Student: The target is Sm protein F from saccharomyceta: MSSFQPINPKPFLKTLIGKQVIVRLKWNKTEYKGTLISIDNYMNLQLDKTSEVIYEDGEKKEEVIGEIFIRCNNVLFIREDKEVQNGSDSGEADVKMEDGN

The starting antibody Fv is: VH: QVQLQQSGPGLVKPSQTLSLTCGISGDSITGGYSSWNWLRQSPSRGLEWLGRTAYRDSWRNDYAVSMKSRITINPDTSRNQFSLQLNSVTPEDTAVYYCARGHMNRRFIGEGAFDVWGRGTLVTVSS VL: QSVLTQPPSASGTPGQRVTISCSGSSSNIGAEAVNWYQQVPGKPPKLLIYYNNYRPSGVSDRFSGSKSGTSASLAISGLQSEDEADYYCEAWDDSLDGKVFGGGTKLTVL

Here is the predicted structure of the unmutated complex.
């Protein structure tokens, strides 16, 4: 009945070029942290100085892999990797919410 | 080193089901950077991709459009192998069948390339 | 009829440079990485080039790949008799949701 028209994310992605980003894959809970170097016309991503972040048995494992190319259809999200400290919040610390604390 | 061992009959009668098996050594069938593919090659059709299975948080199968109505590819994690079933074969299905690992190394997250191949199995479809 | 178009044959003499073309469309080579395979008669294909221009370990640097627009090219420099084989290009096709191949090029070393 109704249709959804996704917003073209390319202008937002272009604002991330040159910045530190975190790219989450749609599978395997894998993340890539690195500098976004380029985006091609098909929104394939080039990162450099990249660390691969995976979780095994609840433990984070991080390994530097260097330059990586990611076809966009594998990406769940991309976001800027900002410092934990936020100037407006006086360097907000990481907060966890746990039931039964 | 990763190796693929194919097995299955080399002669199948028309209208029957072609069944082949590919065993994997040196890698896990659930590896997150791999896919497990069947291809075939004949003089008239050249090299054709038939389909694949891959584990990505769950099993994902992709089949060539021309084969979708007749093909099934099944993983077997307990035996670290995967199979091909092609139903309702005709003499045009006569070919050398290959299993192959599709692999994306950690630097190229995409559809990968076929970096390991089985030795091939000639399957003849004939009465 | 292969989805990707290659010349059916190519030839060269030892020491020369030969190129093999692969023509596709915006739904495959234009959008996706190109891989190349070498096949010696009686053997399965062997990965020669992946992701347009990278070589697996053990593949001579005499082999190189390139891609421009919807076309790709394999170049073989310093041609040797052992290079006589069939060569196939391959890419994912977004319209067909699958891997597609060229028809193959038989390289003869004269």
């Amino acid at each position: 009945m109704s249709s959804f028209q996704p917003i073209n994310p390319k202008p937002f992605l272009k604002t991330l070029i040159g910045k530190q980003v975190i790219v989450r894959l749609k599978w395997n809970k894998t993340e890539y942290k690195g500098t976004l170097i380029s985006i091609d016309n098909y929104m394939n991503l080039q990162l450099d100085k990249t660390s691969e972040v995976i979780y095994e048995d609840g433990e984070k494992k991080e390994e530097v892999i260097g330059e990586i190319f990611i076809r966009c259809n594998n990406v769940l999200f991309i976001r800027e990797d900002k410092e934990v400290q936020n100037g407006s919040d006086s360097g907000e610390a990481d907060v966890k919410m746990e039931d039964g604390n | 080193q990763v190796q693929l061992q194919q097995s299955g009959p080399g002669l199948v009668k028309p209208s029957q089901t072609l069944s082949l098996t590919c065993g994997i050594s040196g890698d896990s069938i659930t590896g997150g950077y791999s896919s497990w593919n069947w291809l075939r090659q004949s003089p008239s059709r050249g090299l054709e991709w038939l389909g694949r299975t891959a584990y990505r948080d769950s099993w994902r199968n992709d089949y060539a459009v021309s084969m979708k109505s007749r093909i099934t590819i099944n993983p077997d994690t307990s035996r670290n192998q995967f199979s091909l079933q092609l139903n309702s074969v005709t003499p045009e299905d006569t070919a050398v069948y290959y299993c192959a690992r599709g692999h994306m190394n950690r630097r190229f997250i995409g559809e990968g390339a076929f970096d390991v191949w089985g030795r091939g199995t000639l399957v003849t479809v004939s009465s | 009829q292969s989805v990707l178009t290659q010349p059916p044959s190519a030839s060269g003499t030892p020491g020369q440079r030969v190129t093999i073309s692969c023509s596709g469309s915006s739904s495959n080579i234009g959008a996706e990485a190109v891989n190349w395979y070498q096949q010696v008669p009686g053997k399965p294909p062997k990965l020669l080039i992946y992701y347009n221009n990278y070589r697996p370990s053990g593949v001579s640097d005499r082999f190189s790949g390139s891609k421009s627009g919807t076309s790709a090219s394999l170049a073989i420099s310093g041609l040797q008799s052992e290079d006589e084989a069939d060569y196939y290009c391959e890419a994912w096709d977004d319209s067909l949701d699958g891997k597609v191949f060229g028809g193959g090029t038989k390289l003869t070393v004269l």

All structures and binding effects here are computed predictions, not laboratory measurements.

Numbering sequentially along each chain, the first round makes heavy-chain Tyr33→Phe and Ile109→Leu. Tyr33 hydrogen-bonds to target Tyr32 and Glu52. Ile109 nestles against target Leu25, Tyr32, Ile68, Ile70 and Asn74, and forms backbone hydrogen bonds with Phe69 and Arg71. How does binding compare?

Tutor: It is predicted to be worse, with no reliable pose. Both replacements are conservative, so the hydroxyl or isoleucine's exact shape may matter. The start remains the working design.

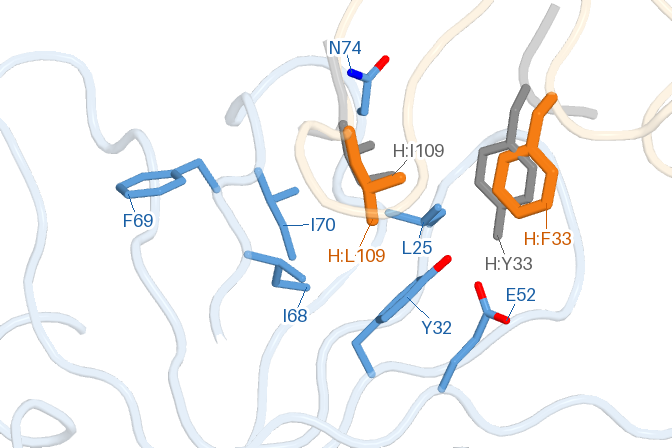
Heavy-chain Ile109→Leu and Tyr33→Phe near target Leu25, Tyr32, Glu52 and Ile70, with old side chains gray, new ones orange and target residues blue. Each close-up shows one of several predicted models, with close polar atoms joined by dashes; the discussion ignores those that don't recur across predictions.

Student: Next come heavy-chain Gly32→Ser, Tyr33→Ala and Asp57→Tyr. Gly32 grazes target Trp27 and Asn28, Tyr33 bonds to target Tyr32 and Glu52, and Asp57 touches Trp27 and bonds to Asn28's backbone. Does the binder become less sticky?

Tutor: Yes, less sticky in the prediction, and its placement is uncertain. Removing polar groups at heavy-chain 33 and 57 may cost hydrogen bonds.

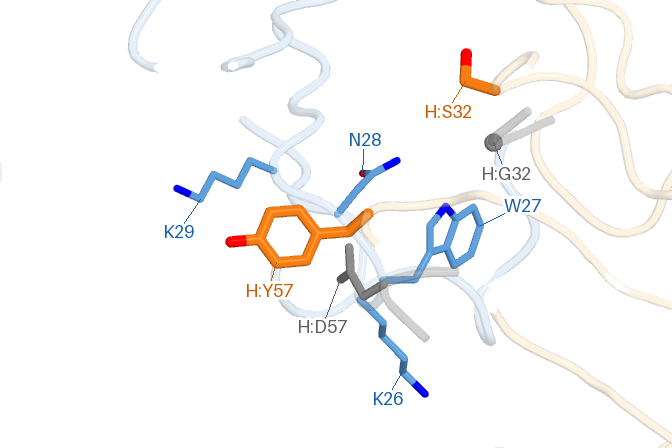
Heavy-chain Asp57→Tyr and Gly32→Ser beside target Lys26, Trp27, Asn28 and Lys29.

Student: I can only afford improvements. Does heavy-chain Tyr33→Phe with Asp57→Leu, altering those same hydrogen-bonding residues, qualify?

Tutor: It doesn't; predicted binding goes down, leaving no trustworthy pose. Every variant lacking Tyr33 so far has suffered, which hints that its hydroxyl matters, though none isolates it.

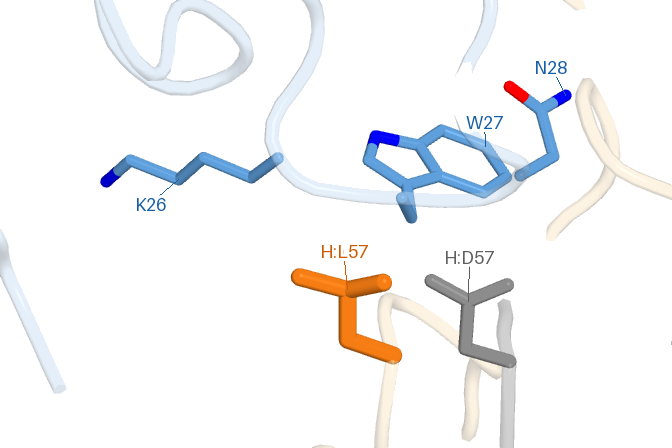
Heavy-chain Asp57→Leu beside target Lys26, Trp27 and Asn28.

Student: How would heavy-chain Arg106→Glu with light-chain Ser26→Asp and Tyr51→Asn change the interaction? Arg106 forms salt bridges with target Glu52 and Glu63, Ser26 brushes target Tyr42, and Tyr51 rests on target Phe69.

Tutor: It is expected to weaken it, and no dependable complex emerges. A glutamate facing two target glutamates plausibly turns attraction into repulsion.

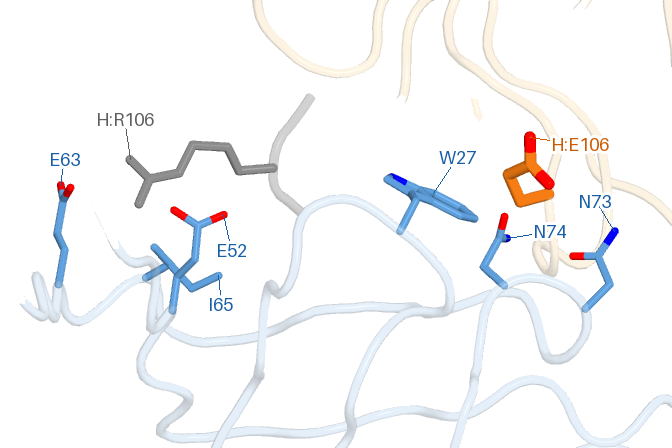
Heavy-chain Arg106→Glu, overlaid on the earlier pose, with target Glu52, Glu63 and Ile65.

Student: Is heavy-chain Arg106→Phe with light-chain Glu32→Tyr and Tyr51→Ala likely to hurt? Arg106 and Tyr51 have those same partners, and Glu32 lies against target Arg71 in a salt bridge.

Tutor: Yes, it likely hurts, and the modelled pose is unreliable. Neutral rings cannot form salt bridges, which may explain part of the loss.

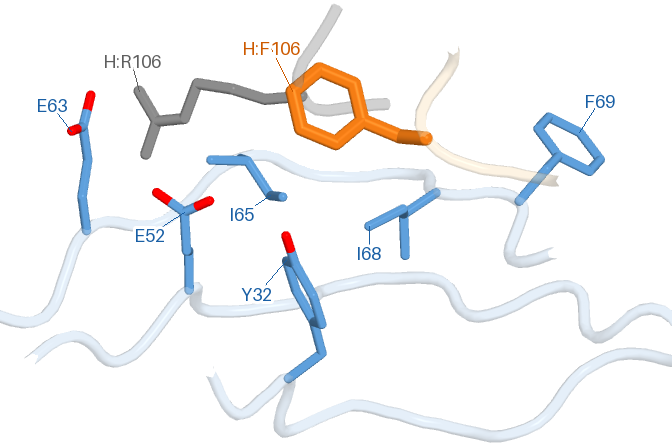
Heavy-chain Arg106→Phe, overlaid on the earlier pose, with target Tyr32, Glu52 and Glu63.

Student: Now take heavy-chain Gly32→Ile with light-chain Glu32→Asn and Trp92→Glu. Gly32 skims target Trp27 and Asn28, Glu32 pairs with target Arg71, and Trp92 has no stable contact. How does this compare with the working design?

Tutor: It is predicted to bind better, and all three replacements enter the working design. Light-chain Asn32 touches and hydrogen-bonds to Arg71, so a neutral partner seems sufficient there. Heavy-chain Ile32 still only skims the target, and light-chain Glu92 has no lasting contact. The backbone of light-chain Ala31 gains a bond to target Asn44, while heavy-chain Tyr33 loses its bond to target Tyr32. These contacts don't clearly explain the gain.

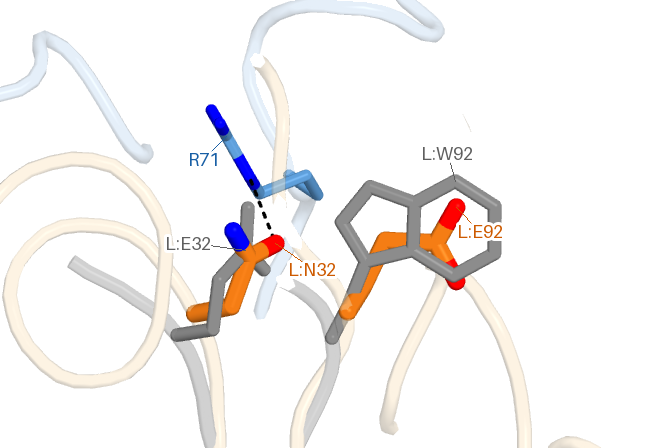
Light-chain Glu32→Asn and Trp92→Glu with target Arg71.

Student: With heavy-chain Arg106→Leu and Ile109→Ala plus light-chain Tyr51→Arg, is the binder less sticky? The old residues meet the target's glutamate pair, its hydrophobic patch around Leu25, and Phe69, respectively.

Tutor: Yes, far less sticky by prediction, with no credible pose. Leucine cannot pair with the glutamates, and alanine probably leaves the patch underfilled.

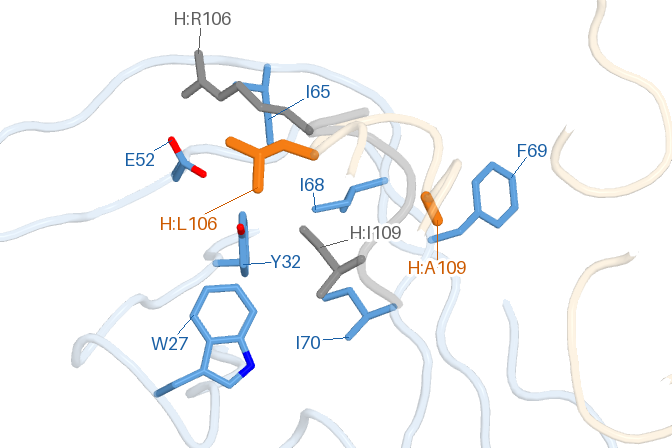
Heavy-chain Ile109→Ala and Arg106→Leu, overlaid on the earlier pose, with target Tyr32, Glu52, Ile68 and Ile70.

Student: Does heavy-chain Arg56→Thr with light-chain Ala31→Ile earn a place in my budget? Arg56 leans on target Trp27. Ala31 touches target Tyr42, and its backbone bonds to Asn44 and Arg71.

Tutor: It doesn't; computed binding drops sharply and the pose is unresolved. Threonine may be too short to cover Trp27 as arginine does, but this round cannot separate the replacements.

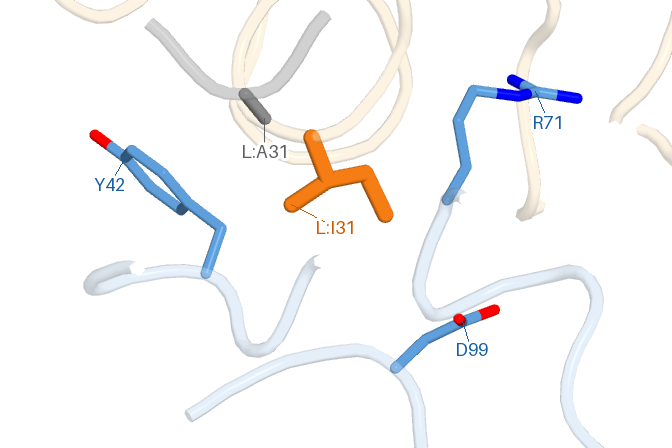
Light-chain Ala31→Ile with target Tyr42 and Arg71.

Student: How would heavy-chain Glu111→Trp with light-chain Gly30→Glu and Ala33→Leu change things? Gly30 brushes target Tyr42, and the others lack steady contacts.

Tutor: Predicted binding hardly changes, so the working design stays. Trp111 lies against target Trp27, and Glu30 touches and hydrogen-bonds to Tyr42. Heavy-chain Ile32 and Tyr33 gain packing against target Ile54 and Glu52, respectively. However, heavy-chain Asp57 trades its hold on target Trp27 and Asn28 for a bond to Lys29's backbone. Gains and losses may cancel.

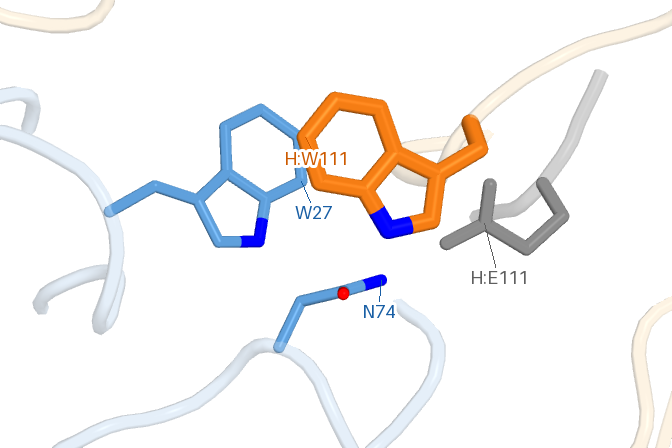
Heavy-chain Glu111→Trp with target Trp27 and Asn74.

Student: Would heavy-chain Phe108→Arg with light-chain Ser26→Trp hurt? Phe108 sits against target Phe69, and Ser26 just reaches target Tyr42.

Tutor: Yes, it is predicted to hurt badly, with no convincing placement. A charged side chain may suit Phe69 less than a hydrophobic one, or tryptophan may crowd the edge.

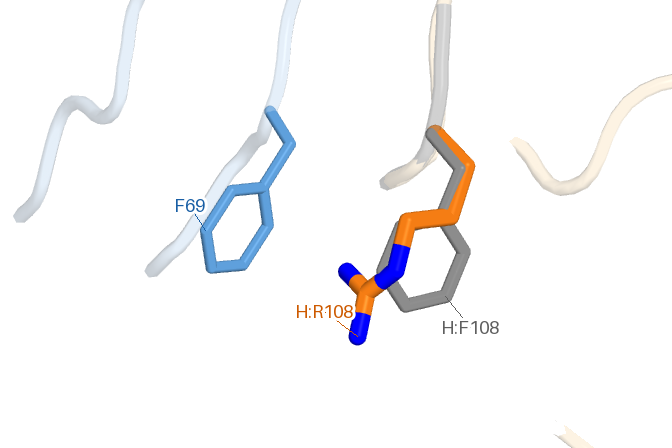
Heavy-chain Phe108→Arg with target Phe69.

Student: Heavy-chain Gly110 lightly touches target Arg71 and Asn74, and light-chain Asp94 forms a salt bridge with Arg71. Following Gly110→Pro and Asp94→Met, how does the binder compare?

Tutor: It is predicted to bind far worse, and its contacts cannot be trusted. Methionine lacks the charge for that bridge, and proline could distort the loop beside heavy-chain Ile109.

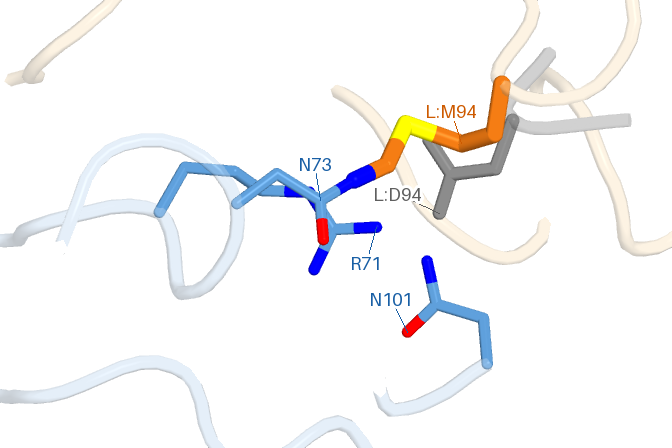
Light-chain Asp94→Met with target Arg71 and Asn73.

Student: Does stickiness fall with heavy-chain Ile32→Leu plus light-chain Asn32→Tyr and Asp94→Asn? Ile32 grazes target Trp27 and Asn28, while the other two hold target Arg71.

Tutor: Yes, modelled stickiness falls. Leu32 grazes only Asn28. Light-chain Tyr32 touches Arg71 without the hydrogen bond, and Asn94 loses the salt bridge. Backbone bonds from heavy-chain Asp57 to target Asn28 and light-chain Ala31 to target Asn44 also go, as does heavy-chain Ile109's contact with target Ile68. A weaker polar grip on Arg71 is a plausible cause.

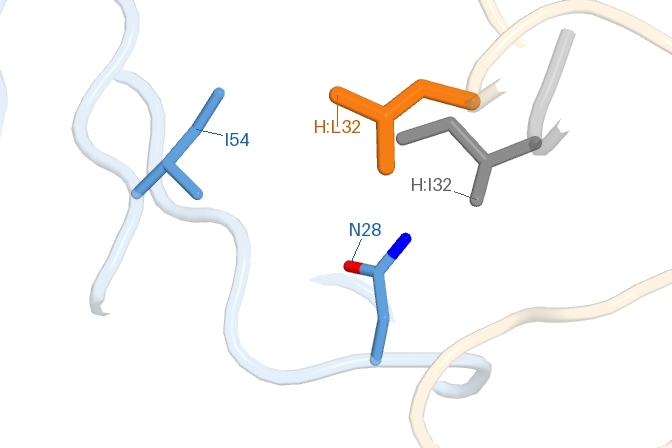
Heavy-chain Ile32→Leu with target Asn28 and Ile54.

Student: Does heavy-chain Ile109→Thr with light-chain Gly30→Ile qualify as an improvement? Ile109 fills the target's hydrophobic patch, and Gly30 skims target Tyr42.

Tutor: It doesn't; expected binding goes down, without a settled pose. Threonine branches like isoleucine but is smaller and polar, probably a poorer match for that patch.

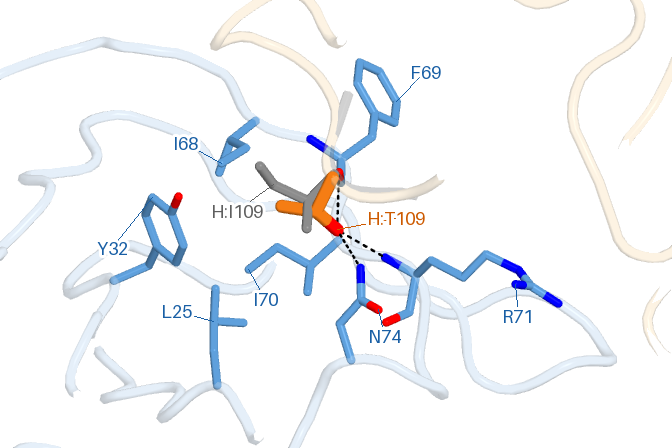
Heavy-chain Ile109→Thr among target Leu25, Tyr32, Ile68 and Ile70.

Student: How would heavy-chain Tyr33→His, Arg107→Tyr and Phe108→Gly change the interaction? Tyr33 bonds to target Glu52, Arg107 bonds to the backbone of target Glu67 and Phe69, and Phe108 rests on Phe69.

Tutor: They would greatly weaken it, according to the prediction, which gives no firm pose. Glycine removes packing and adds flexibility, perhaps loosening the loop that pairs with the target's strand. The other replacements may contribute too.

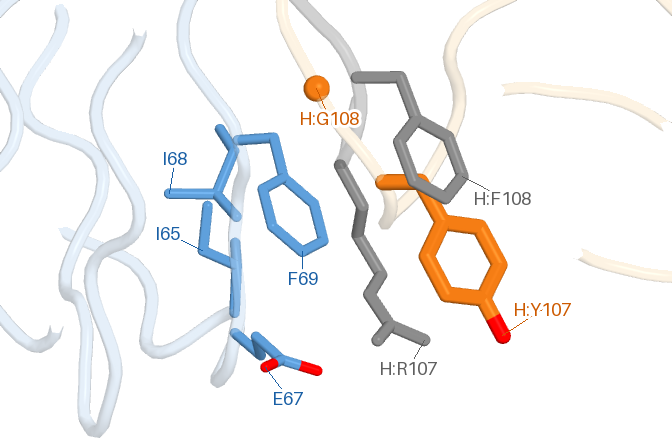
Heavy-chain Arg107→Tyr and Phe108→Gly with target Ile65, Glu67, Ile68 and Phe69.

Student: Are heavy-chain Phe108→Leu and Gly110→Asp with light-chain Tyr51→Gly likely to hurt? Phe108 and Tyr51 both contact target Phe69, and Gly110 brushes target Arg71 and Asn74.

Tutor: No, predicted binding stays about the same, and the working design is kept. Leu108 still covers Phe69, Asp110 meets Arg71, and heavy-chain Ile109 gains a backbone bond to Asn74. Gly51 has no steady contact, so the tyrosine is either dispensable or compensated for.

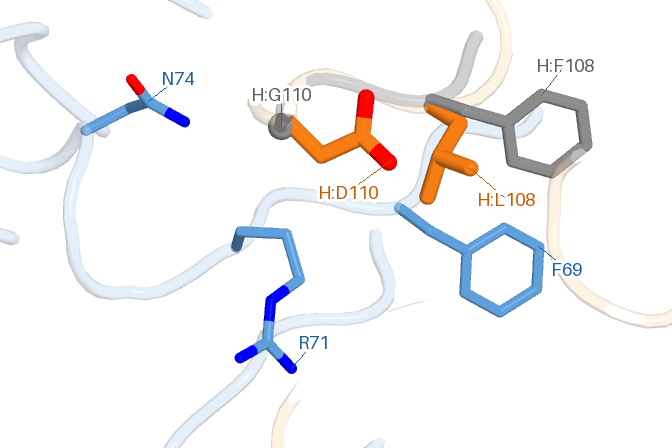
Heavy-chain Gly110→Asp and Phe108→Leu with target Phe69, Arg71 and Asn74.

Student: Following heavy-chain Glu111→Trp and light-chain Ala31→Ile, how does the binder compare? Glu111 has no stable contact, while Ala31 touches target Tyr42 and bonds through its backbone to Asn44 and Arg71.

Tutor: It is predicted to bind far better and becomes the working design. Trp111 now lies against target Asn44, Phe69, Ile70 and Arg71, and Ile31 against Tyr42. Arg71 gains a backbone bond from heavy-chain Gly110 and contact with light-chain Glu92, although heavy-chain Ile109 slips off target Ile68 and Asn74. The broad ring plausibly adds buried surface. Both replacements appeared earlier without a gain, so their companions seem to matter.

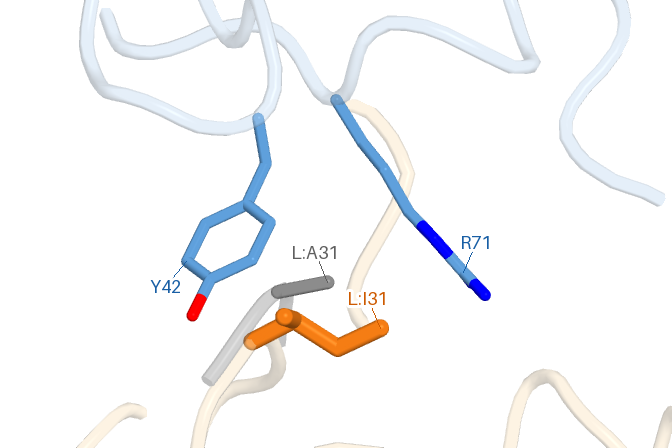
Light-chain Ala31→Ile beside target Tyr42 and Arg71.

Student: Which design is best overall?

Tutor: This one, carrying heavy-chain Gly32→Ile and Glu111→Trp with light-chain Ala31→Ile, Glu32→Asn and Trp92→Glu. It is predicted to bind far better than the start, with moderate confidence in the interface. Its sequence is: VH: QVQLQQSGPGLVKPSQTLSLTCGISGDSITGIYSSWNWLRQSPSRGLEWLGRTAYRDSWRNDYAVSMKSRITINPDTSRNQFSLQLNSVTPEDTAVYYCARGHMNRRFIGWGAFDVWGRGTLVTVSS VL: QSVLTQPPSASGTPGQRVTISCSGSSSNIGINAVNWYQQVPGKPPKLLIYYNNYRPSGVSDRFSGSKSGTSASLAISGLQSEDEADYYCEAEDDSLDGKVFGGGTKLTVL

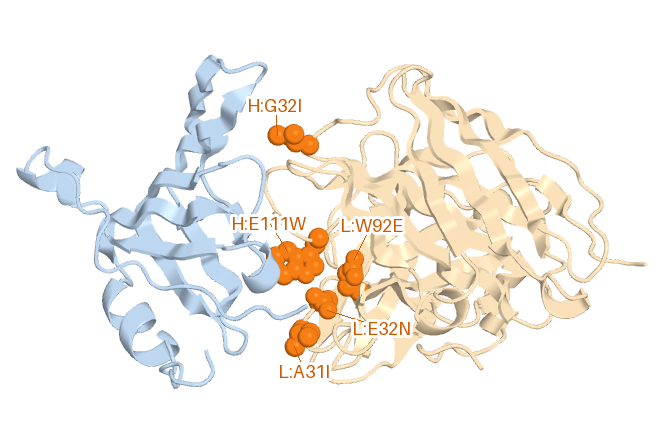
The whole final complex, with the target pale blue, the binder pale orange and side chains that differ from the start as orange spheres.

Student: What does this target want from a binder?

Tutor: The predictions favor a heavy-chain loop whose backbone pairs with target Phe69 and Arg71. On that loop, they favor Ile109 against target Leu25, Tyr32 and Ile70, a hydrophobic residue at 108, and tryptophan at 111. Heavy-chain Arg106 supplies positive charge for target Glu52 and Glu63, and Arg107 does so for Glu67.

Around that core, they favor heavy-chain Tyr33 bonding to target Glu52, heavy-chain Arg56 and Asp57 covering target Trp27, and light-chain Ile31 against target Tyr42. Target Arg71 suits polar or acidic partners, here light-chain Asn32, Glu92 and Asp94.

They disfavor variants that shrink or reshape heavy-chain Ile109, replace heavy-chain Tyr33, or remove the charge of heavy-chain Arg106 or light-chain Asp94. Since the replacements always come in groups, each single-position preference remains an inference.